Engineer: The target is an MBL-fold metallo-hydrolase from Clostridia, possibly one domain of a longer protein: MKVCHIYGPYPYRTNTFVCIGEEGAAAVIDPAAKAQEYYDVLTENDAQLKYILLTHGHHDHIASVEQLRRDTGAQLIMSAEDAQLFGMKPDKTYTDGEDIKLDDMTFHVIKTPGHTPGSACLVCGDLMFAGDTLFAGDIGRCDLEGGDYSVMQQSLKKLCQEVTTNVQVLPGHGEFSTMDEEKANNRYLQ
The starting binder is a 64-residue minibinder: MRKPRGFPAPWVTAVIRNDDGTLTIVRVPSEDVEIASENTVDVKIDGVWVTVSADKVRFEFPAN

Predicted structure:
Amino acid sequence: MKVCHIYGPYPYRTNTFVCIGEEGAAAVIDPAAKAQEYYDVLTENDAQLKYILLTHGHHDHIASVEQLRRDTGAQLIMSAEDAQLFGMKPDKTYTDGEDIKLDDMTFHVIKTPGHTPGSACLVCGDLMFAGDTLFAGDIGRCDLEGGDYSVMQQSLKKLCQEVTTNVQVLPGHGEFSTMDEEKANNRYLQ
Amino acid sequence: MRKPRGFPAPWVTAVIRNDDGTLTIVRVPSEDVEIASENTVDVKIDGVWVTVSADKVRFEFPAN
Repeated sequence: MKVCHIYGPYPYRTNTFVCIGEEGAAAVIDPAAKAQEYYDVLTENDAQLKYILLTHGHHDHIASVEQLRRDTGAQLIMSAEDAQLFGMKPDKTYTDGEDIKLDDMTFHVIKTPGHTPGSACLVCGDLMFAGDTLFAGDIGRCDLEGGDYSVMQQSLKKLCQEVTTNVQVLPGHGEFSTMDEEKANNRYLQ
Repeated sequence: MRKPRGFPAPWVTAVIRNDDGTLTIVRVPSEDVEIASENTVDVKIDGVWVTVSADKVRFEFPAN
């Protein structure tokens, strides 16, 4: 598969991604950028958007969700808890541990509440889209609406137990890292 | 210090939108991309660091 990394706008500069499968089906992770950025990527790759996959429902991760759905017919998938909290109406909600298949891509869902009640990580091959659960050397804040640090601690323990390979960590903000680096050096995973 | 940082591959393709609407498309080592400020990214192109607006660049890489 091919992955396109796009920055959302200042001040959050959210990391958003287009994942393009070998048969031209695409998924967008956390569409924080302007819709035109996604149309340009899709057109250049002769790809069609099938899924919009949210790590969580915060404002800076969802800017183009409704426009992309309207213009492409792509299915919105997110956790039910965040759909409820943020007043969104997905086409489907995540089941913990499920696989979402698209071409050669398999997105494995790990529910990791703490930053939000509906936060999830998506593992696809050697990549993990961690949203605001796990950052390079840090974790997502838990003091916003629906956040819970005790729940986050449980989720981080679960994440470390379930992710046993050295996946690349692609967070919602900041630099990328690896799961081995985070397990070794991130104090919140100790 | 020359190991790949940030990106999943040792090389990344930078797609930069120029002011005239054309694209600059370059393959660079992953360590030759740095966050410069809140709104800018530095990319080292042919040995020269170029500062680009974050909203005018995207990065492409293969994944397994």
Where do they meet?

Analyst: Everything here is computed, not measured: a model predicts each interface, and a score on that prediction says how binding changes. The binder's last strand, Arg58 to Ala63, lies along the target's first strand, Met1 to Tyr7. Binder Phe59, Phe61 and Ala63 share backbone hydrogen bonds with target His5, Val3 and Met1. Binder Arg58 forms a salt bridge with target Glu44, and Arg17 one with Asp40. The binder's N-terminal loop reaches target Phe176, while its Glu38 and Asn39 sit by target Tyr10.

Engineer: The first mutation is Gly6Lys, in that N-terminal loop. What does the glycine do?

Analyst: Very little; it only grazes target Gln168 and Phe176. With lysine, predicted binding is about level, so the incumbent stays. Lys6 gains a salt bridge with target Glu181, but a charge pair in a loop may be worth little if water competes for it.

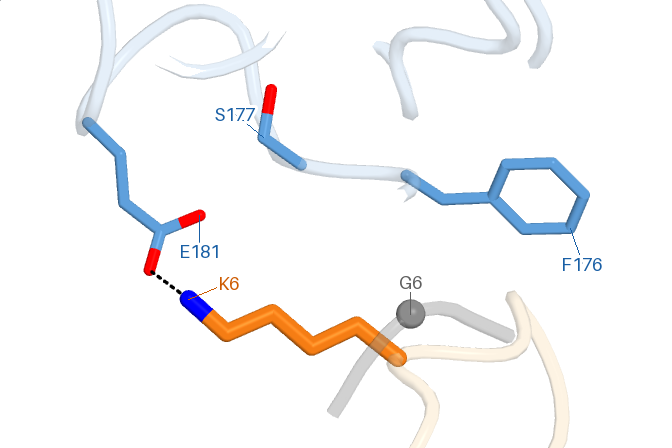
Gly6Lys in close-up, old side chain gray, new one orange and target residues Phe176, Ser177 and Glu181 blue. These views use one predicted model apiece and draw its polar contacts as dashes; the text goes by what most predictions agree on, which may be fewer bonds.

Engineer: Next door, Phe7Tyr adds just a hydroxyl. What is Phe7 touching?

Analyst: Target Phe176, ring against ring. Predicted binding is far weaker with tyrosine, and the incumbent stays. The model no longer settles on a trustworthy placement, so there are no new contacts to read. The likely problem is a polar group added to a greasy contact.

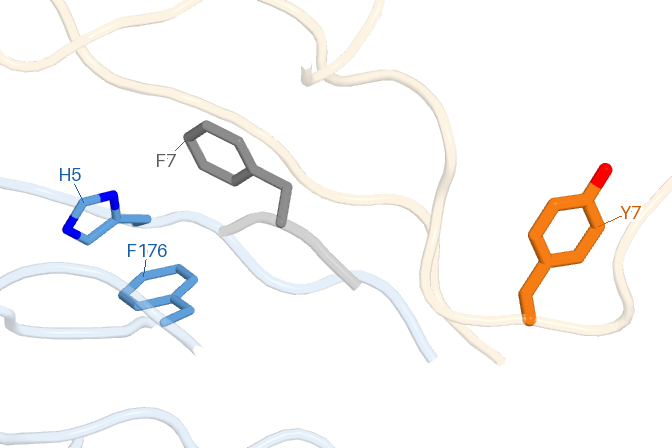
Phe7Tyr laid onto the earlier design's pose, with target residues His5 and Phe176.

Engineer: Now the last strand: Arg58Phe trades a charge for an aromatic ring.

Analyst: Arg58 rests against target Ile6 and Val41 and pairs with Glu44. The phenylalanine variant is far inferior by the score and is dropped; again no reliable pose emerges. Phenylalanine could still offer a greasy surface, but it cannot answer Glu44's negative charge, which probably matters here.

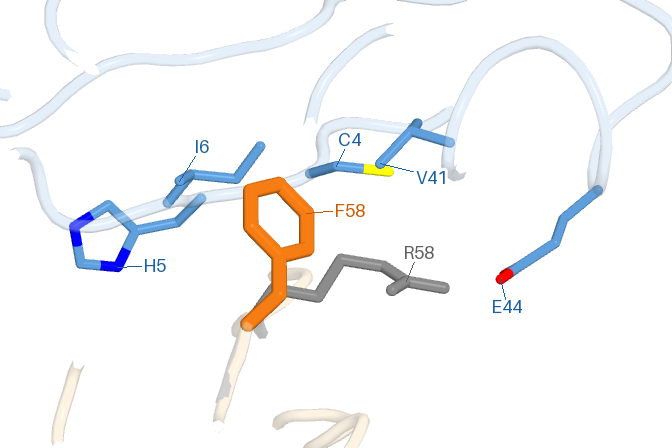
Arg58Phe laid onto the earlier design's pose, with target residues Cys4, His5, Ile6, Val41 and Glu44.

Engineer: One residue along, the round tries Phe59Asn.

Analyst: Phe59 covers target Tyr7 with its side chain, while its backbone bonds to His5. The score puts asparagine far behind, so the incumbent stands. The predicted complex loses its definition, plausibly because a small polar side chain cannot replace the aromatic contact with Tyr7.

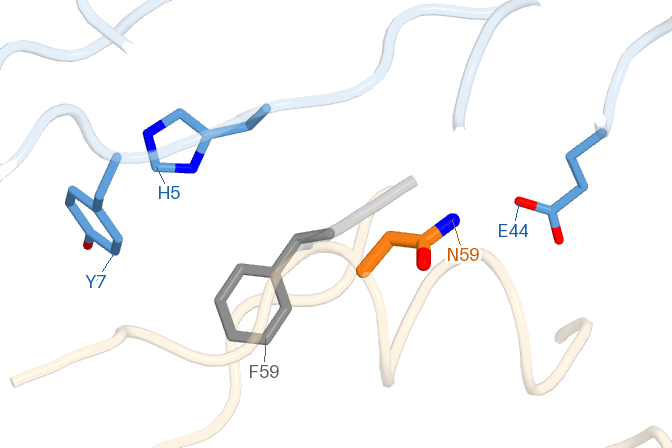
Phe59Asn in close-up, with target residues His5, Tyr7 and Glu44.

Engineer: Pro62Glu is in the same strand. Does the proline contribute anything?

Analyst: Only a light brush against target Met1. Predicted binding is far stronger with glutamate, which is carried forward in the new incumbent. Glu62 now lies against target Lys2, and opposite charges probably help there. Elsewhere, binder Pro8 gains contact with target Leu170, while Glu38 loses its hydrogen bond to Tyr10.

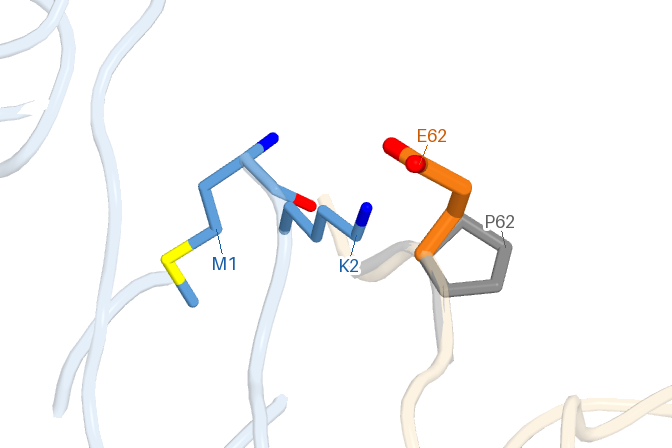
Pro62Glu in close-up, with target residues Met1 and Lys2.

Engineer: Gly6Lys comes back, this time alongside Glu62. Is the glycine any busier?

Analyst: No, it just skims target Phe176. The score again shows no real difference, and the incumbent is kept. This time Lys6 pairs with target Glu175 rather than Glu181. A partner that changes between predictions suggests a loose, exposed charge pair.

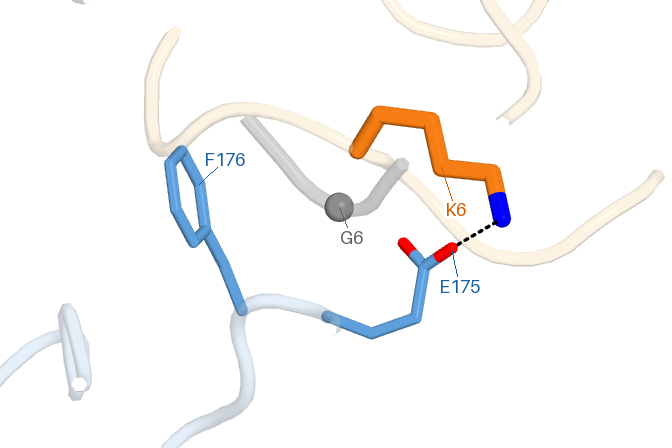
Gly6Lys in close-up, with target residues Glu175 and Phe176.

Engineer: Three mutations together now: Lys3Tyr, Phe61Met and Glu62Ser.

Analyst: In the incumbent, Lys3 has a salt bridge with target Glu175, Phe61 covers Val3, and Glu62 lies on Lys2. The triple variant is far inferior by the score and goes no further. Tyr3 finds no steady partner, Met61 keeps only its backbone bond to Val3, and Ser62 just grazes Met1. Lost charge and lost greasy contact could both contribute, but the round cannot divide the blame.

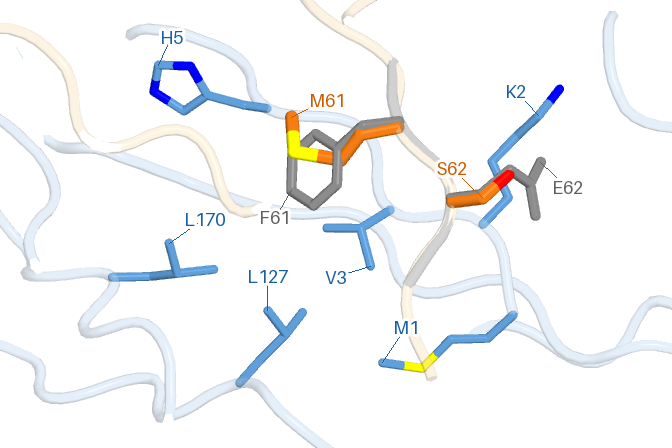
Phe61Met and Glu62Ser in close-up, with target residues Met1, Lys2, Val3, His5, Leu127 and Leu170.

Engineer: Asn39Trp puts a large aromatic beside target Tyr10. What would it replace?

Analyst: Asn39 touches Tyr10 and hydrogen-bonds to target Arg13. Predicted binding is weaker with tryptophan, so asparagine stays. Trp39 does cover Tyr10 and Pro11, but without the bond to Arg13; binder Asp55 also loses its salt bridge with that arginine. Greasy surface seems a poor exchange for polar contacts here.

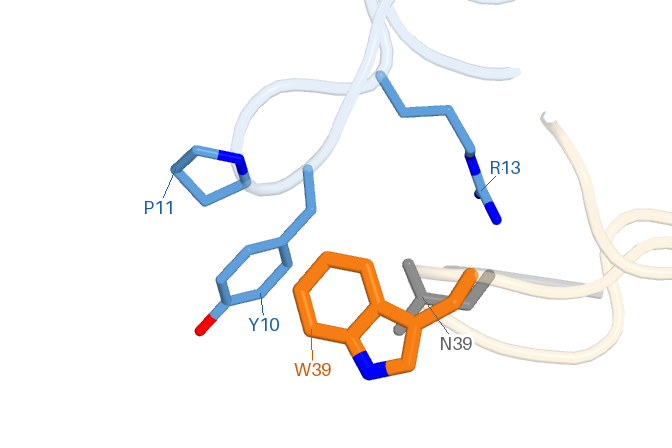
Asn39Trp in close-up, with target residues Tyr10, Pro11 and Arg13.

Engineer: Arg5Met, in the N-terminal loop, looks like a lot to give up.

Analyst: On paper it is. Arg5's side chain hydrogen-bonds to target His5, Tyr7, Asn15 and the backbone of Gly174, and it also lies against Phe176. Yet by the score methionine is superior, and it joins Glu62 in the incumbent. Met5 touches Tyr7, Glu175 and Phe176 and keeps the backbone bond to Phe176. The inference is that greasy contact with the two rings outweighs the lost polar bonds.

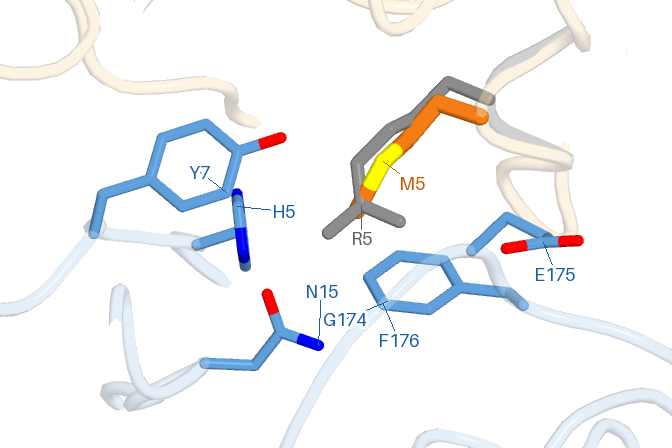
Arg5Met in close-up, with target residues His5, Tyr7, Asn15, Gly174, Glu175 and Phe176.

Engineer: Phe61Leu tests position 61 alone, with Glu62 in place.

Analyst: Phe61 covers target Val3 and bonds to it through the backbone. Predicted binding drops a long way with leucine, and the incumbent holds. Leu61 keeps both contacts, so they don't explain the fall. The smaller, non-aromatic side chain may fill the space less well; contacts made by Met5, Phe7 and Pro8 also thin out.

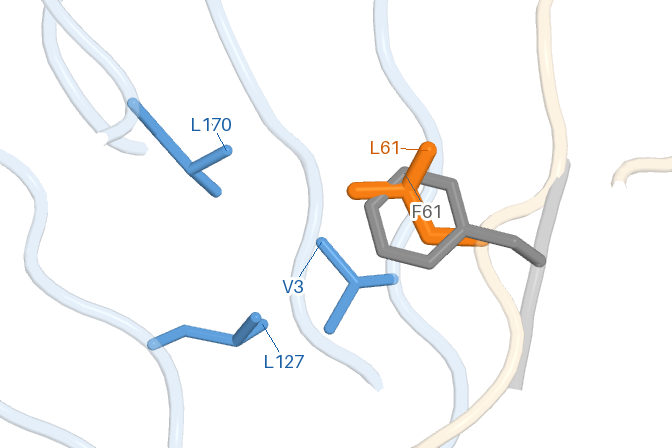
Phe61Leu in close-up, with target residues Val3, Leu127 and Leu170.

Engineer: Trp11Phe is in the first strand. Does that tryptophan see the target?

Analyst: It has no steady contact there. The two versions are level in predicted binding, and the incumbent keeps its tryptophan. Phe11 doesn't reach the target either, which fits the lack of effect.

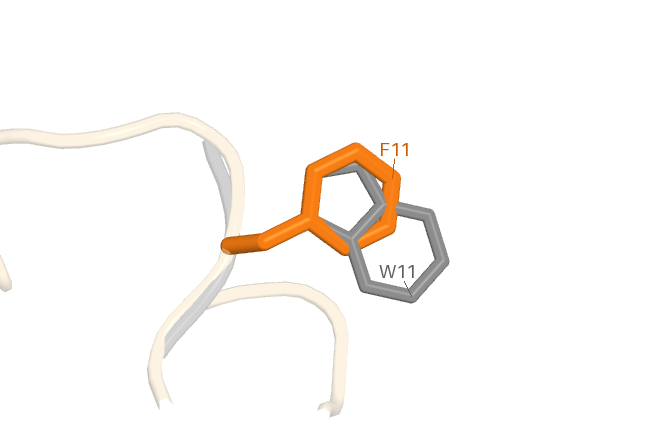
Trp11Phe in close-up, with no target residue near enough to be drawn.

Engineer: Another trio: Met5Asn, Arg17Glu and Ala54Pro.

Analyst: Met5 lies on target Tyr7, Glu175 and Phe176; Arg17 now pairs with Glu37; Ala54 touches Tyr7 and Arg13. The trio is inferior by the score and is set aside. Asn5 keeps only its backbone bond, Glu17 has no steady contact, and Pro54 touches the same residues as before. Losing methionine's greasy surface and placing a negative charge near acidic Glu37 are both plausible costs, though nothing separates them.

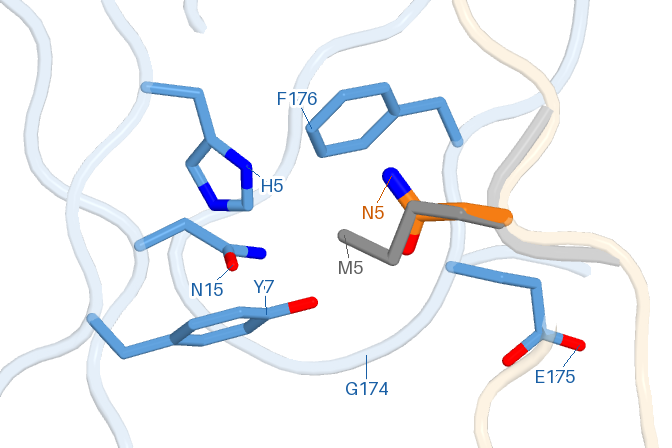
Met5Asn in close-up, with target residues His5, Tyr7, Asn15, Gly174, Glu175 and Phe176.

Engineer: Gly6Lys returns, now with Met5 beside it.

Analyst: The glycine still only brushes target Phe176. Once more the score barely separates the two, and the incumbent remains. Lys6 lies on Phe176 and pairs with Glu181 again. As before, the added charge pair seems too exposed to count for much.

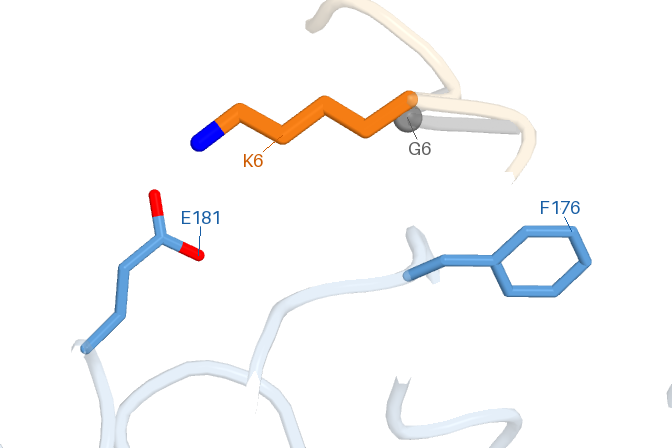
Gly6Lys in close-up, with target residues Phe176 and Glu181.

Engineer: Next come Gly6Ala, Asp55Glu and Ala63His together.

Analyst: Gly6 grazes Phe176, Asp55 has a salt bridge with target Arg13, and Ala63 sits on Met1 and Leu127. Predicted binding is weaker with all three, so none is kept. Ala6 touches Phe176 more fully, Glu55 keeps the salt bridge, and His63 keeps its backbone bond to Met1. Binder Asn64, however, loses its backbone bond to target Asp126. The bulkier histidine next to it may be responsible, but the round doesn't isolate it.

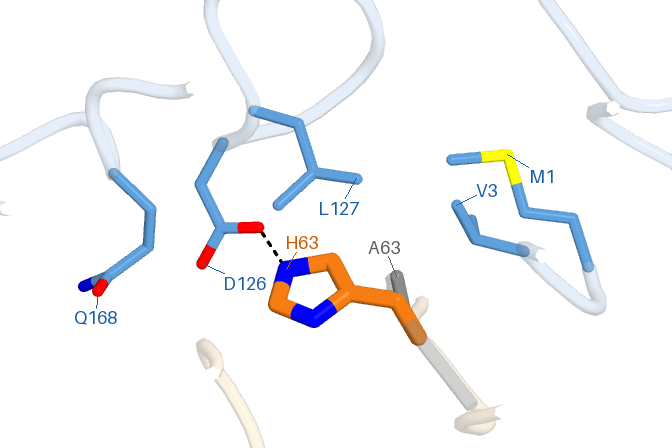
Ala63His in close-up, with target residues Met1, Val3, Asp126, Leu127 and Gln168.

Engineer: And Arg27Lys, Glu34Trp and Ala54Met?

Analyst: Neither Arg27 nor Glu34 has a steady target contact; Ala54 touches Tyr7 and Arg13. The combination is superior by the score, so all three mutations enter the incumbent. Lys27 and Trp34 still don't reach the target, and Met54 touches the same two residues as alanine did. Its larger greasy side chain may cover Tyr7 better, but the contacts don't settle which mutation helps.

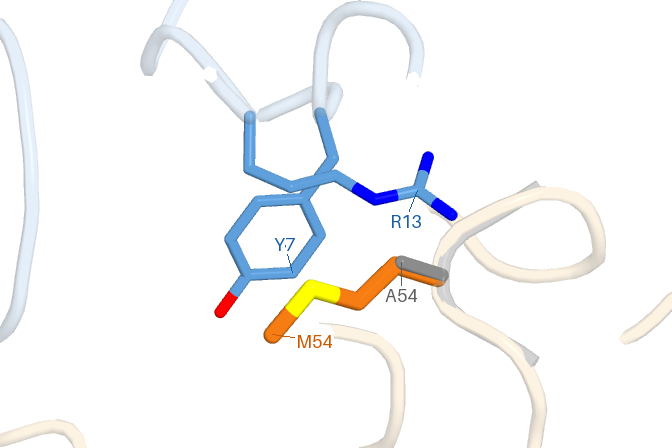
Ala54Met in close-up, with target residues Tyr7 and Arg13.

Engineer: Which design finishes in front?

Analyst: That one, with Met5, Lys27, Trp34, Met54 and Glu62. Its predicted binding is far stronger than the starting design's: MRKPMGFPAPWVTAVIRNDDGTLTIVKVPSEDVWIASENTVDVKIDGVWVTVSMDKVRFEFEAN

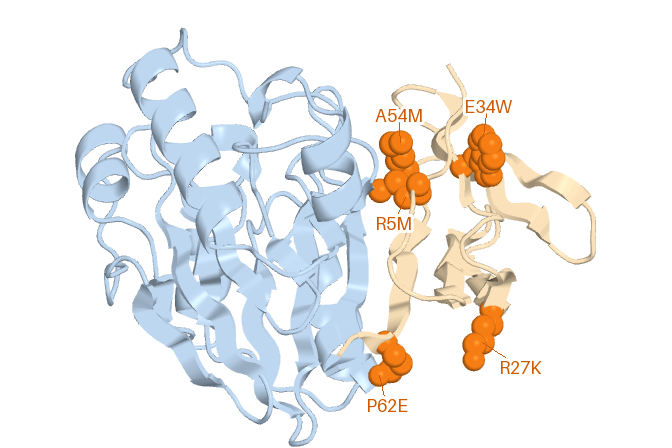
The whole final complex, target pale blue and binder pale orange, with the side chains that differ from the start as orange spheres.

Engineer: So what does this target want from a binder?

Analyst: The predictions favor a last strand that runs along target Met1 to Tyr7 and keeps its aromatics. Phe59 and Phe61 each do far better than the single replacements tried, asparagine and leucine. Between and beside them, charge should match: Arg58 for target Glu44, and Glu62 for Lys2.

In the N-terminal loop, the target's Phe176 favors greasy partners: phenylalanine rather than tyrosine at 7, and methionine rather than arginine at 5. Near target Tyr10 and Arg13, Asn39 is favored over bulky tryptophan.

Some lessons stay tentative. Keeping Lys3 near target Glu175 and Arg17 near Glu37 makes sense by charge, but their replacements were tested only in groups. The same doubt covers Met54 and small Ala63. Lysine at 6 changes little, as does phenylalanine at 11. What to avoid, then, is polar groups against Phe176, lost charge partners at Glu44, and trimmed aromatics along the strand.